Q: The target is the bacteriocin immunity protein from Companilactobacillus.

Target sequence: MKLNDNSEAKKVLSELYTDMNNAENVDTDGYCKELILSTYNLLDENYSLTHLFGKLKEDKKVLKALDGMGSGEDYMQKIDWMSHNPGFTVE

Starting minibinder: SNIAEEQLRQLREERKMERRELNFLENVIHNIGERYGVSQREVDRLVDKLERAFRRGPRSARSAARELLRRIKESGKESEFYRQLIRVLERFLQ

Predicted structure:
């Protein structure tokens, strides 16, 4: 049995989704909410957390949305951490 | 036939994706509940309602979310927890 725990990544994505949807005048076209959901759906596939969160970190619309959020800097730090730390897997 | 086998494989992948999206919504309910100090019993009750709506319908996360949203709005419950949950469900359904 493979012990693979993506729970922190799932938590970060679901919290970001929640806070982004509650922020005024952020992600009004819905691009970021769809990207967050699709990223969540890929967490149990053969993709590294570094790859998935690296793509979020580089997305200009994600960066713009985070700039419009009061919690945006905290989420940028979490995304950056995930993009450089593949060690969230539990043995 | 190979066509039937491919159609079954696609159905299984669609079912898997719908389950993942349902689990995503459940995580959202838990996160909002934690933020506003809602009891675990109330959060579990809402998750159970979402799961039942999923099983009784077309096994679609969006259909289950729509049913949960309808029930919440009909209940008339007013709290910051329910306002945030309604907003997130509406955005999910857009």
């Amino acid at each position: 049995m493979k012990l693979n725990d993506n729970s922190e990544a799932k938590k970060v994505l679901s919290e970001l989704y929640t806070d982004m949807n509650n922020a005024e005048n952020v992600d009004t076209d819905g691009y970021c909410k769809e990207l967050i959901l699709s990223t969540y759906n890929l967490l149990d596939e053969n993709y590294s957390l570094t790859h998935l969160f690296g793509k979020l970190k580089e997305d200009k619309k994600v960066l713009k949305a985070l700039d419009g959020m009061g919690s945006g800097e905290d989420y940028m730090q979490k995304i950056d951490w995930m993009s450089h730390n593949p060690g969230f897997t539990v043995e | 036939s190979n066509i039937a086998e491919e159609q079954l494989r696609q159905l299984r992948e669609e079912r898997k994706m719908e389950r993942r999206e349902l689990n995503f919504l459940e995580n959202v309910i838990h996160n909002i509940g934690e933020r506003y100090g809602v009891s675990q019993r109330e959060v579990d009750r809402l998750v159970d309602k979402l799961e039942r709506a999923f099983r009784r319908g077309p096994r679609s996360a969006r259909s289950a979310a729509r049913e949960l949203l309808r029930r919440i709005k009909e209940s008339g419950k007013e709290s910051e927890f329910y306002r945030q949950l309604i907003r997130v469900l509406e955005r999910f359904l857009q």

Structures and outcomes alike are computed predictions, with nothing measured in a lab. What does the binder change R91→A do?

A: It is favored by the calculation and becomes the running best. On the binder's helix 4, arginine reaches target N21, D27 and K33, forming a salt bridge with D27, while alanine touches only N21. Elsewhere, binder N23 gains a hydrogen bond to target Y40, and binder R87 a backbone hydrogen bond to target N21. Removing the long side chain may let the helices settle better.

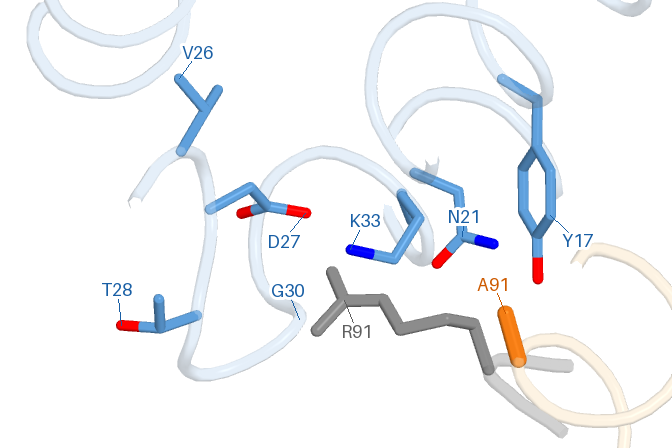
R91→A near target N21, D27 and K33, with the old side chain gray, the new one orange and target residues blue. Dashes in these pictures mark polar contacts in a single prediction; the text counts only contacts that most of the models share.

Q: What about M17→F + R35→H, both on helix 1?

A: The pair is disfavored by the calculation and is dropped. Methionine rests against target N41, and arginine forms a salt bridge with target D19. The model cannot place the variant reliably. A shorter, mostly neutral histidine would probably lose that bridge, but either change could be responsible.

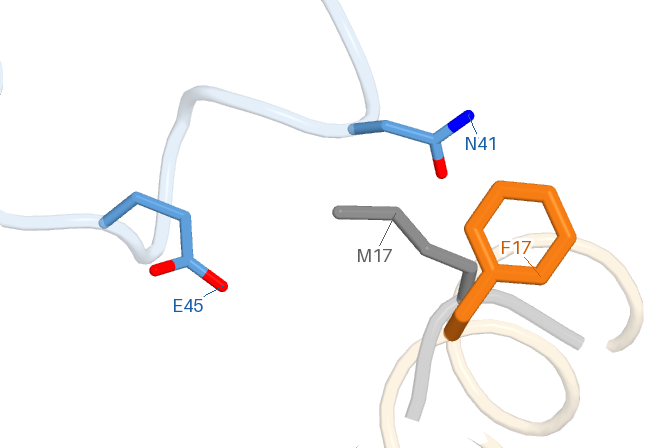
M17→F beside target N41 and E45.

Q: How does K16→R + R20→Q fare?

A: It is predicted to bind far more tightly, and both changes carry forward. On helix 1, lysine only grazes target E45, whereas R16 lies against it in a salt bridge. Position 20 gives up its own bridge to target E45, and its hydrogen bond moves from the backbone of target N41 to that of Y40. The two seem to divide the work, though this round cannot apportion credit.

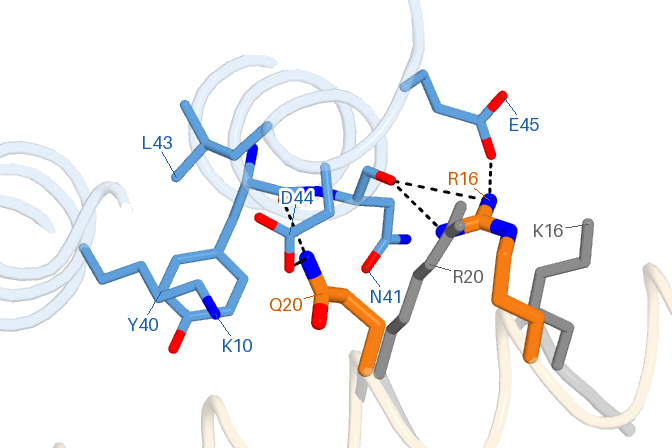
K16→R + R20→Q with target Y40, N41, D44 and E45.

Q: And N27→W + V88→I?

A: The calculation strongly disfavors it, so the running best stands. Tryptophan leans on target K11 and S14 in place of asparagine's hydrogen bond to target Y40. Isoleucine keeps valine's contacts with target Y17 and T18 and adds N21. Binder N23, R87 and F92 lose hydrogen bonds, which suggests that the added bulk disturbs the fit.

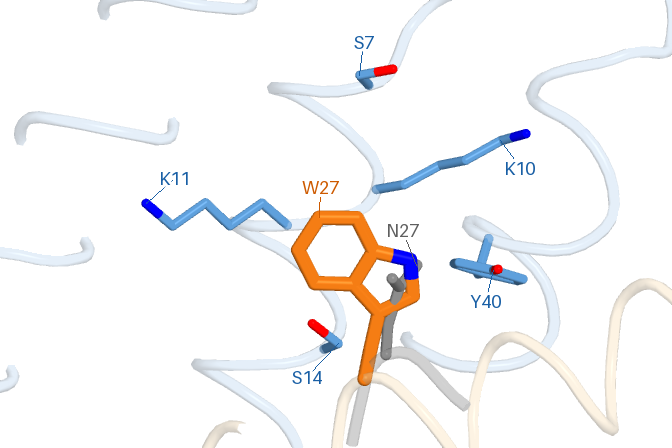
N27→W among target K11, S14 and Y40.

Q: What comes of Q20→Y + E21→H?

A: By the model, it is much less likely to bind, and is set aside. Tyrosine hydrogen-bonds to target E45 but lacks glutamine's hold on target Y40. Histidine, like glutamate, touches target L37 and hydrogen-bonds to target N41. The contacts point toward position 20, without isolating it.

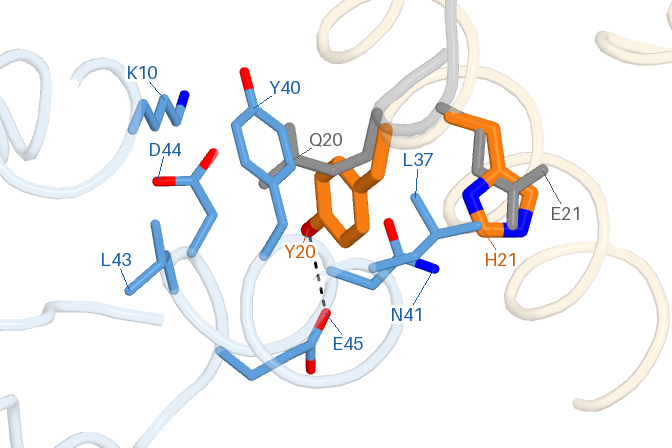
Q20→Y + E21→H with target L37, Y40, N41 and E45.

Q: What happens with R35→K + V88→L?

A: Predicted binding is far weaker, and neither change stays. Lysine keeps the positive charge but only brushes target D19 and N22, so arginine's salt bridge to D19 is gone. Leucine meets target Y17 and T18 as valine does, yet binder R87 and F92 lose their backbone hydrogen bonds. Shorter reach at 35, crowding at 88, or both could explain it.

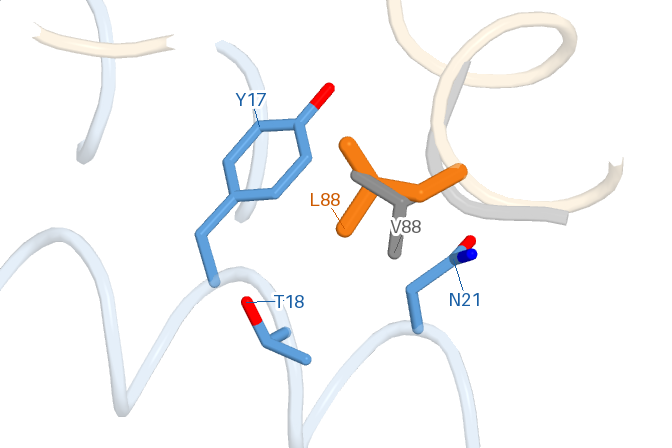
V88→L against target Y17, T18 and N21.

Q: What does N27→K do by itself?

A: It is strongly disfavored by the calculation and discarded. Asparagine hydrogen-bonds to target Y40, while the lysine variant has no dependable docked arrangement to inspect. A long, positive side chain may sit poorly near target K10.

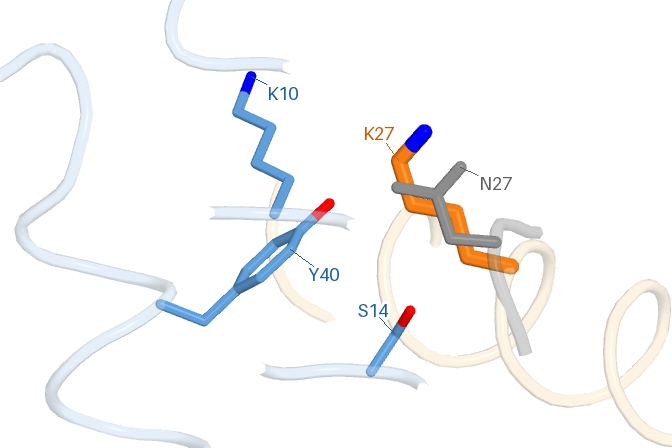
N27→K near target K10, S14 and Y40.

Q: And N27→I + F92→L?

A: The model rates it much less likely to bind, leaving the running best in place. Its position on the target is uncertain. Isoleucine's side chain cannot hydrogen-bond to target Y40, and leucine may cover target L37 less well than phenylalanine, but their effects cannot be separated.

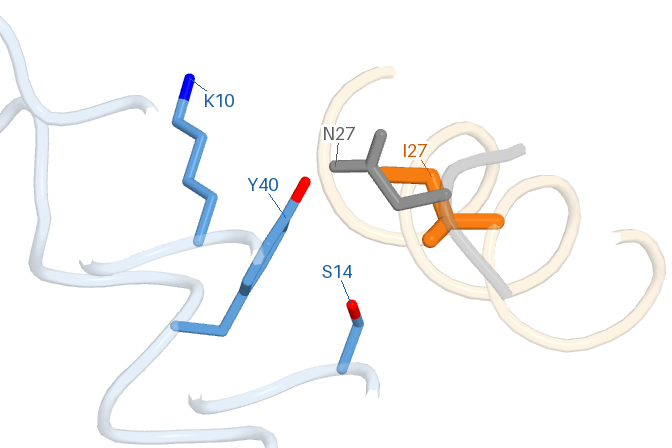
N27→I near target K10, S14 and Y40.

Q: How about N23→D, on helix 1?

A: It is predicted to bind more tightly and joins the running best. Aspartate preserves asparagine's hydrogen bond to target Y40 and adds a salt bridge with target K10. The gain plausibly comes from adding a complementary charge with almost no change in shape.

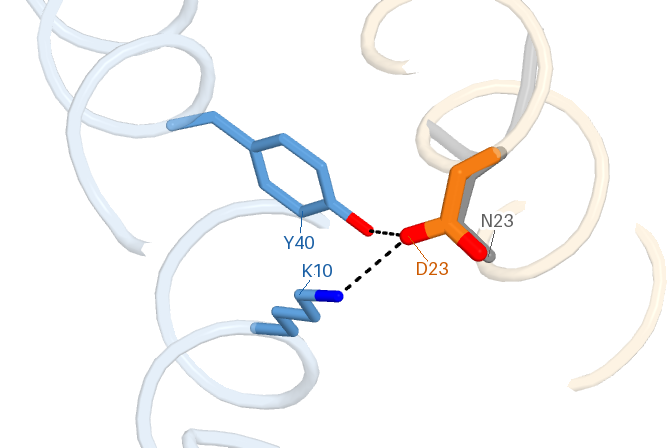
N23→D with target K10 and Y40.

Q: What about the same swap one helical turn along, N27→D?

A: That is predicted to bind far more weakly, so N27 stays. Aspartate still hydrogen-bonds to target Y40, but binder D23 loses its links to both target K10 and Y40. The neighboring carboxylates may repel each other or compete for the tyrosine. A change can keep its own contact while costing a neighbor's.

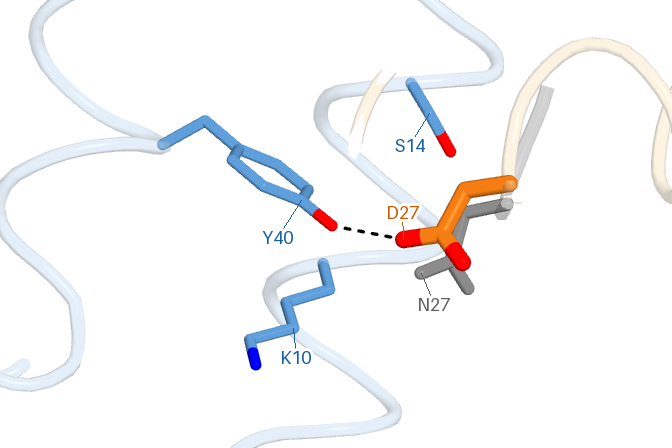
N27→D near target K10, S14 and Y40.

Q: What is the effect of F24→W?

A: The calculation disfavors it heavily, and it is not kept. Phenylalanine, on helix 1, nestles among target S14, Y17, L37 and Y40. With tryptophan the binder docks differently, putting the ring against target L35, S38, L52, K55 and L56. The larger ring probably does not fit the original site.

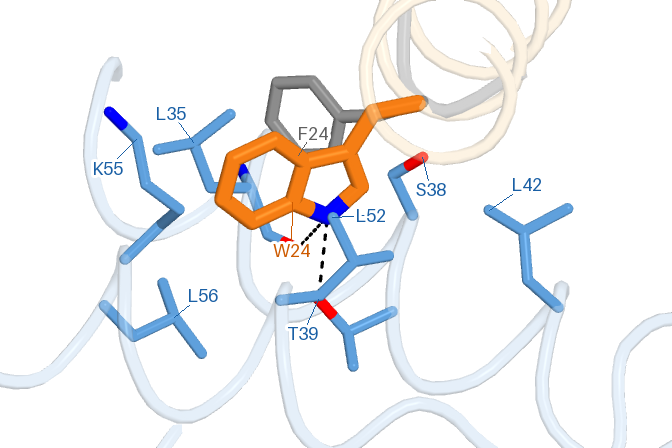
F24→W, with the old binder laid onto the new pose, near target L35, S38, L52, K55 and L56.

Q: How does E21→K + F92→W turn out?

A: It is far less likely to bind, by the model, and is dropped. Both original residues touch target L37, and glutamate also hydrogen-bonds to target N41. No trustworthy complex emerges for the variant, so contacts cannot show whether the reversed charge or the bigger ring is at fault.

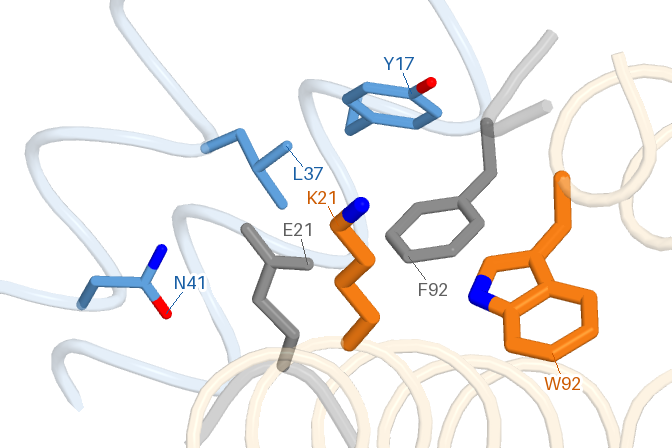
E21→K + F92→W around target Y17, L37 and N41.

Q: And F24→M?

A: Modelled binding is much weaker, so F24 remains. Methionine touches the same target residues, but binder Q20 slips off target Y40, and binder E21 and R87 lose hydrogen bonds to target N41 and N21, respectively. Together with tryptophan's result, this suggests that the site suits a rigid ring of phenylalanine's size.

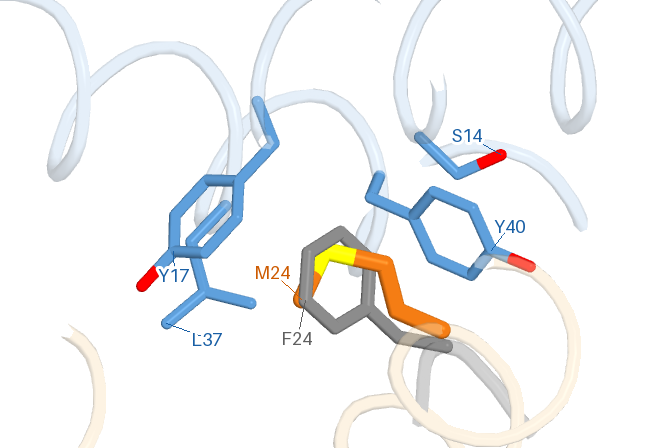
F24→M among target S14, Y17, L37 and Y40.

Q: What does E21→Q + V88→T give?

A: The model finds it more likely to bind, making it the running best. Glutamine only skims target N41, giving up glutamate's hydrogen bond there and its contact with target L37. Threonine, close to valine in size, still rests on target Y17, and binder A91 gains packing and a backbone hydrogen bond with that tyrosine. Helix 4 may sit more snugly, but neither change can be credited alone.

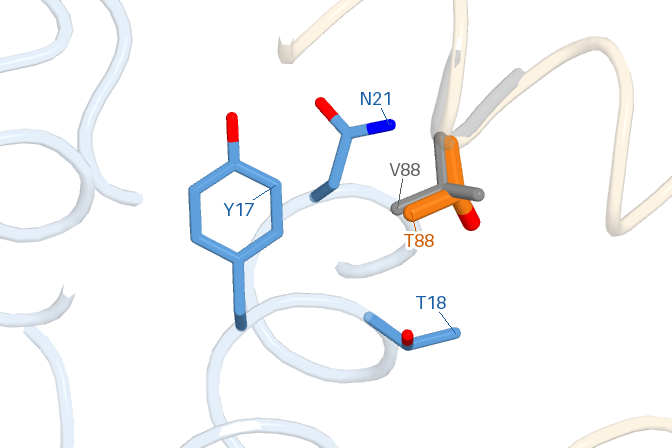
V88→T beside target Y17, T18 and N21.

Q: What about D23→F?

A: It is strongly disfavored by the calculation, and D23 is retained. The model settles on no reliable placement. Phenylalanine can supply neither the salt bridge to target K10 nor the hydrogen bond to target Y40, which likely explains the loss.

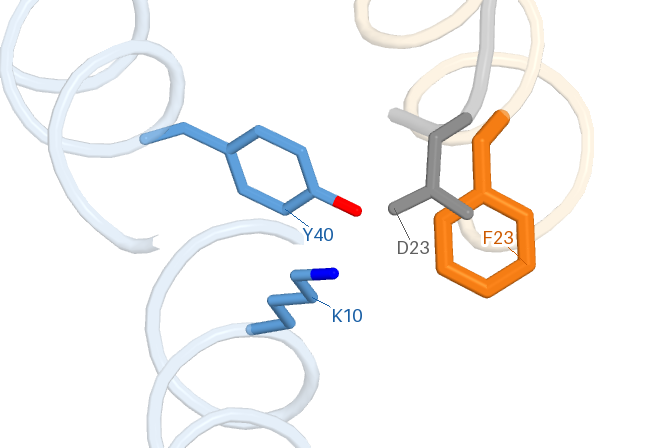
D23→F with target K10 and Y40.

Q: How does Q20→L compare with the running best?

A: It is expected to bind far more weakly and is set aside. Leucine touches target N41 and D44 but cannot make glutamine's hydrogen bonds to the target's Y40 backbone and D44. Binder R16 also loses its bond to the backbone of target N41. Similar size without polar groups appears insufficient.

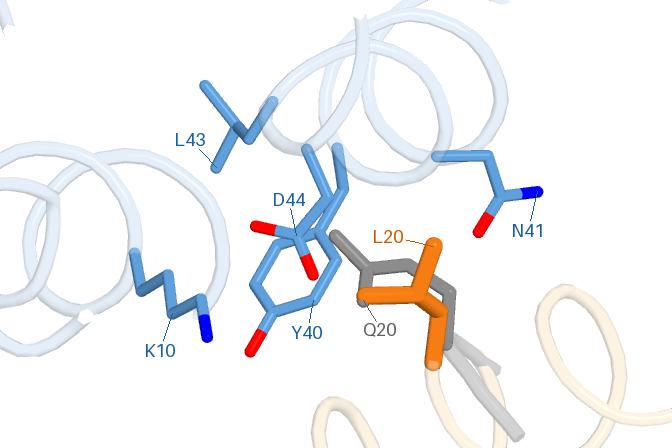
Q20→L near target Y40, N41 and D44.

Q: And Q20→R, which restores the starting residue?

A: The calculation disfavors it by a wide margin, so Q20 stays. Arginine again bonds to the target's N41 backbone and E45, while binder R16 loses its hydrogen bond to the former and its packing on the latter. The arginines seem to compete. Like tyrosine and leucine, arginine also misses the backbone of target Y40, which may be why glutamine is preferred.

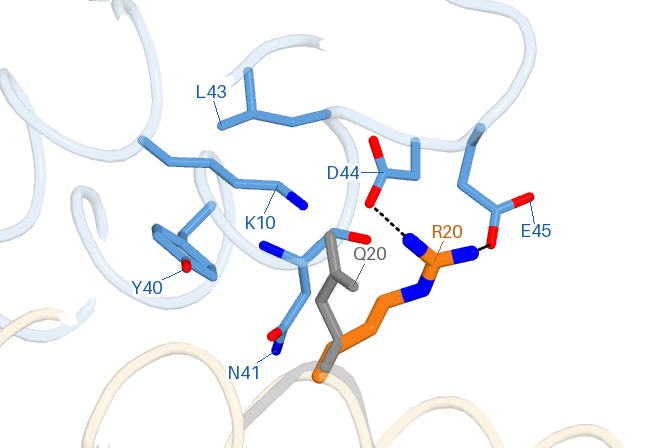
Q20→R near target Y40, N41, D44 and E45.

Q: What happens with E34→Y + T88→L?

A: By the model, it is much less likely to bind, and neither change is kept. On helix 1, glutamate's salt bridge with target K11 disappears, and tyrosine finds no lasting partner. Leucine touches target T18 as well as Y17, but binder I32 leaves T18 and binder A91 loses its backbone bond to Y17. Lost charge pairing and crowding could both contribute.

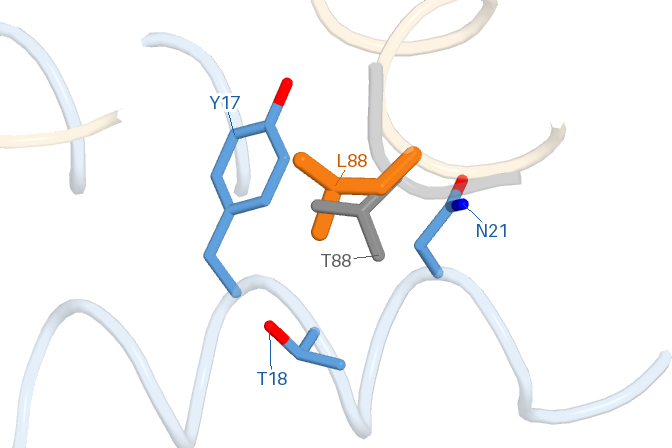
T88→L against target Y17, T18 and N21.

Q: Which design is best overall?

A: The one carrying K16→R + R20→Q + E21→Q + N23→D + V88→T + R91→A. It is predicted to bind far more tightly than the start, with a confidently modelled interface.

Its sequence is: SNIAEEQLRQLREERRMERQQLDFLENVIHNIGERYGVSQREVDRLVDKLERAFRRGPRSARSAARELLRRIKESGKESEFYRQLIRTLEAFLQ

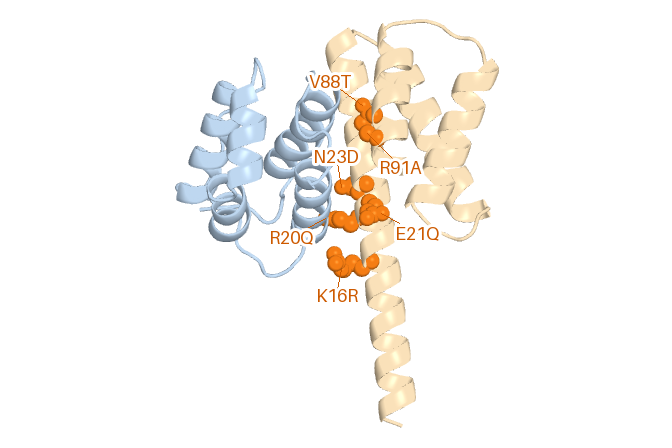
The whole final complex, with the target pale blue, the binder pale orange and side chains that differ from the start as orange spheres.

Q: What does this target want from a binder?

A: The predictions favor a phenylalanine at binder position 24, seated among target S14, Y17, L37 and Y40, with polar side chains around it. Binder Q20, D23 and a neutral N27 all hydrogen-bond to target Y40. Complementary charges line helix 1, where R16, D23, E34 and R35 pair with target E45, K10, K11 and D19, respectively. On helix 4, the predictions favor compact T88 and A91 against target Y17, with binder F92 on target L37.

They disfavor a larger ring or flexible chain at 24, either charge at 27, a hydrophobic replacement at 20 or 23, and arginine at 20 or 91. Extra bulk at 88 and replacing E34, R35 or F92 also look unfavorable, though that evidence comes only from paired changes.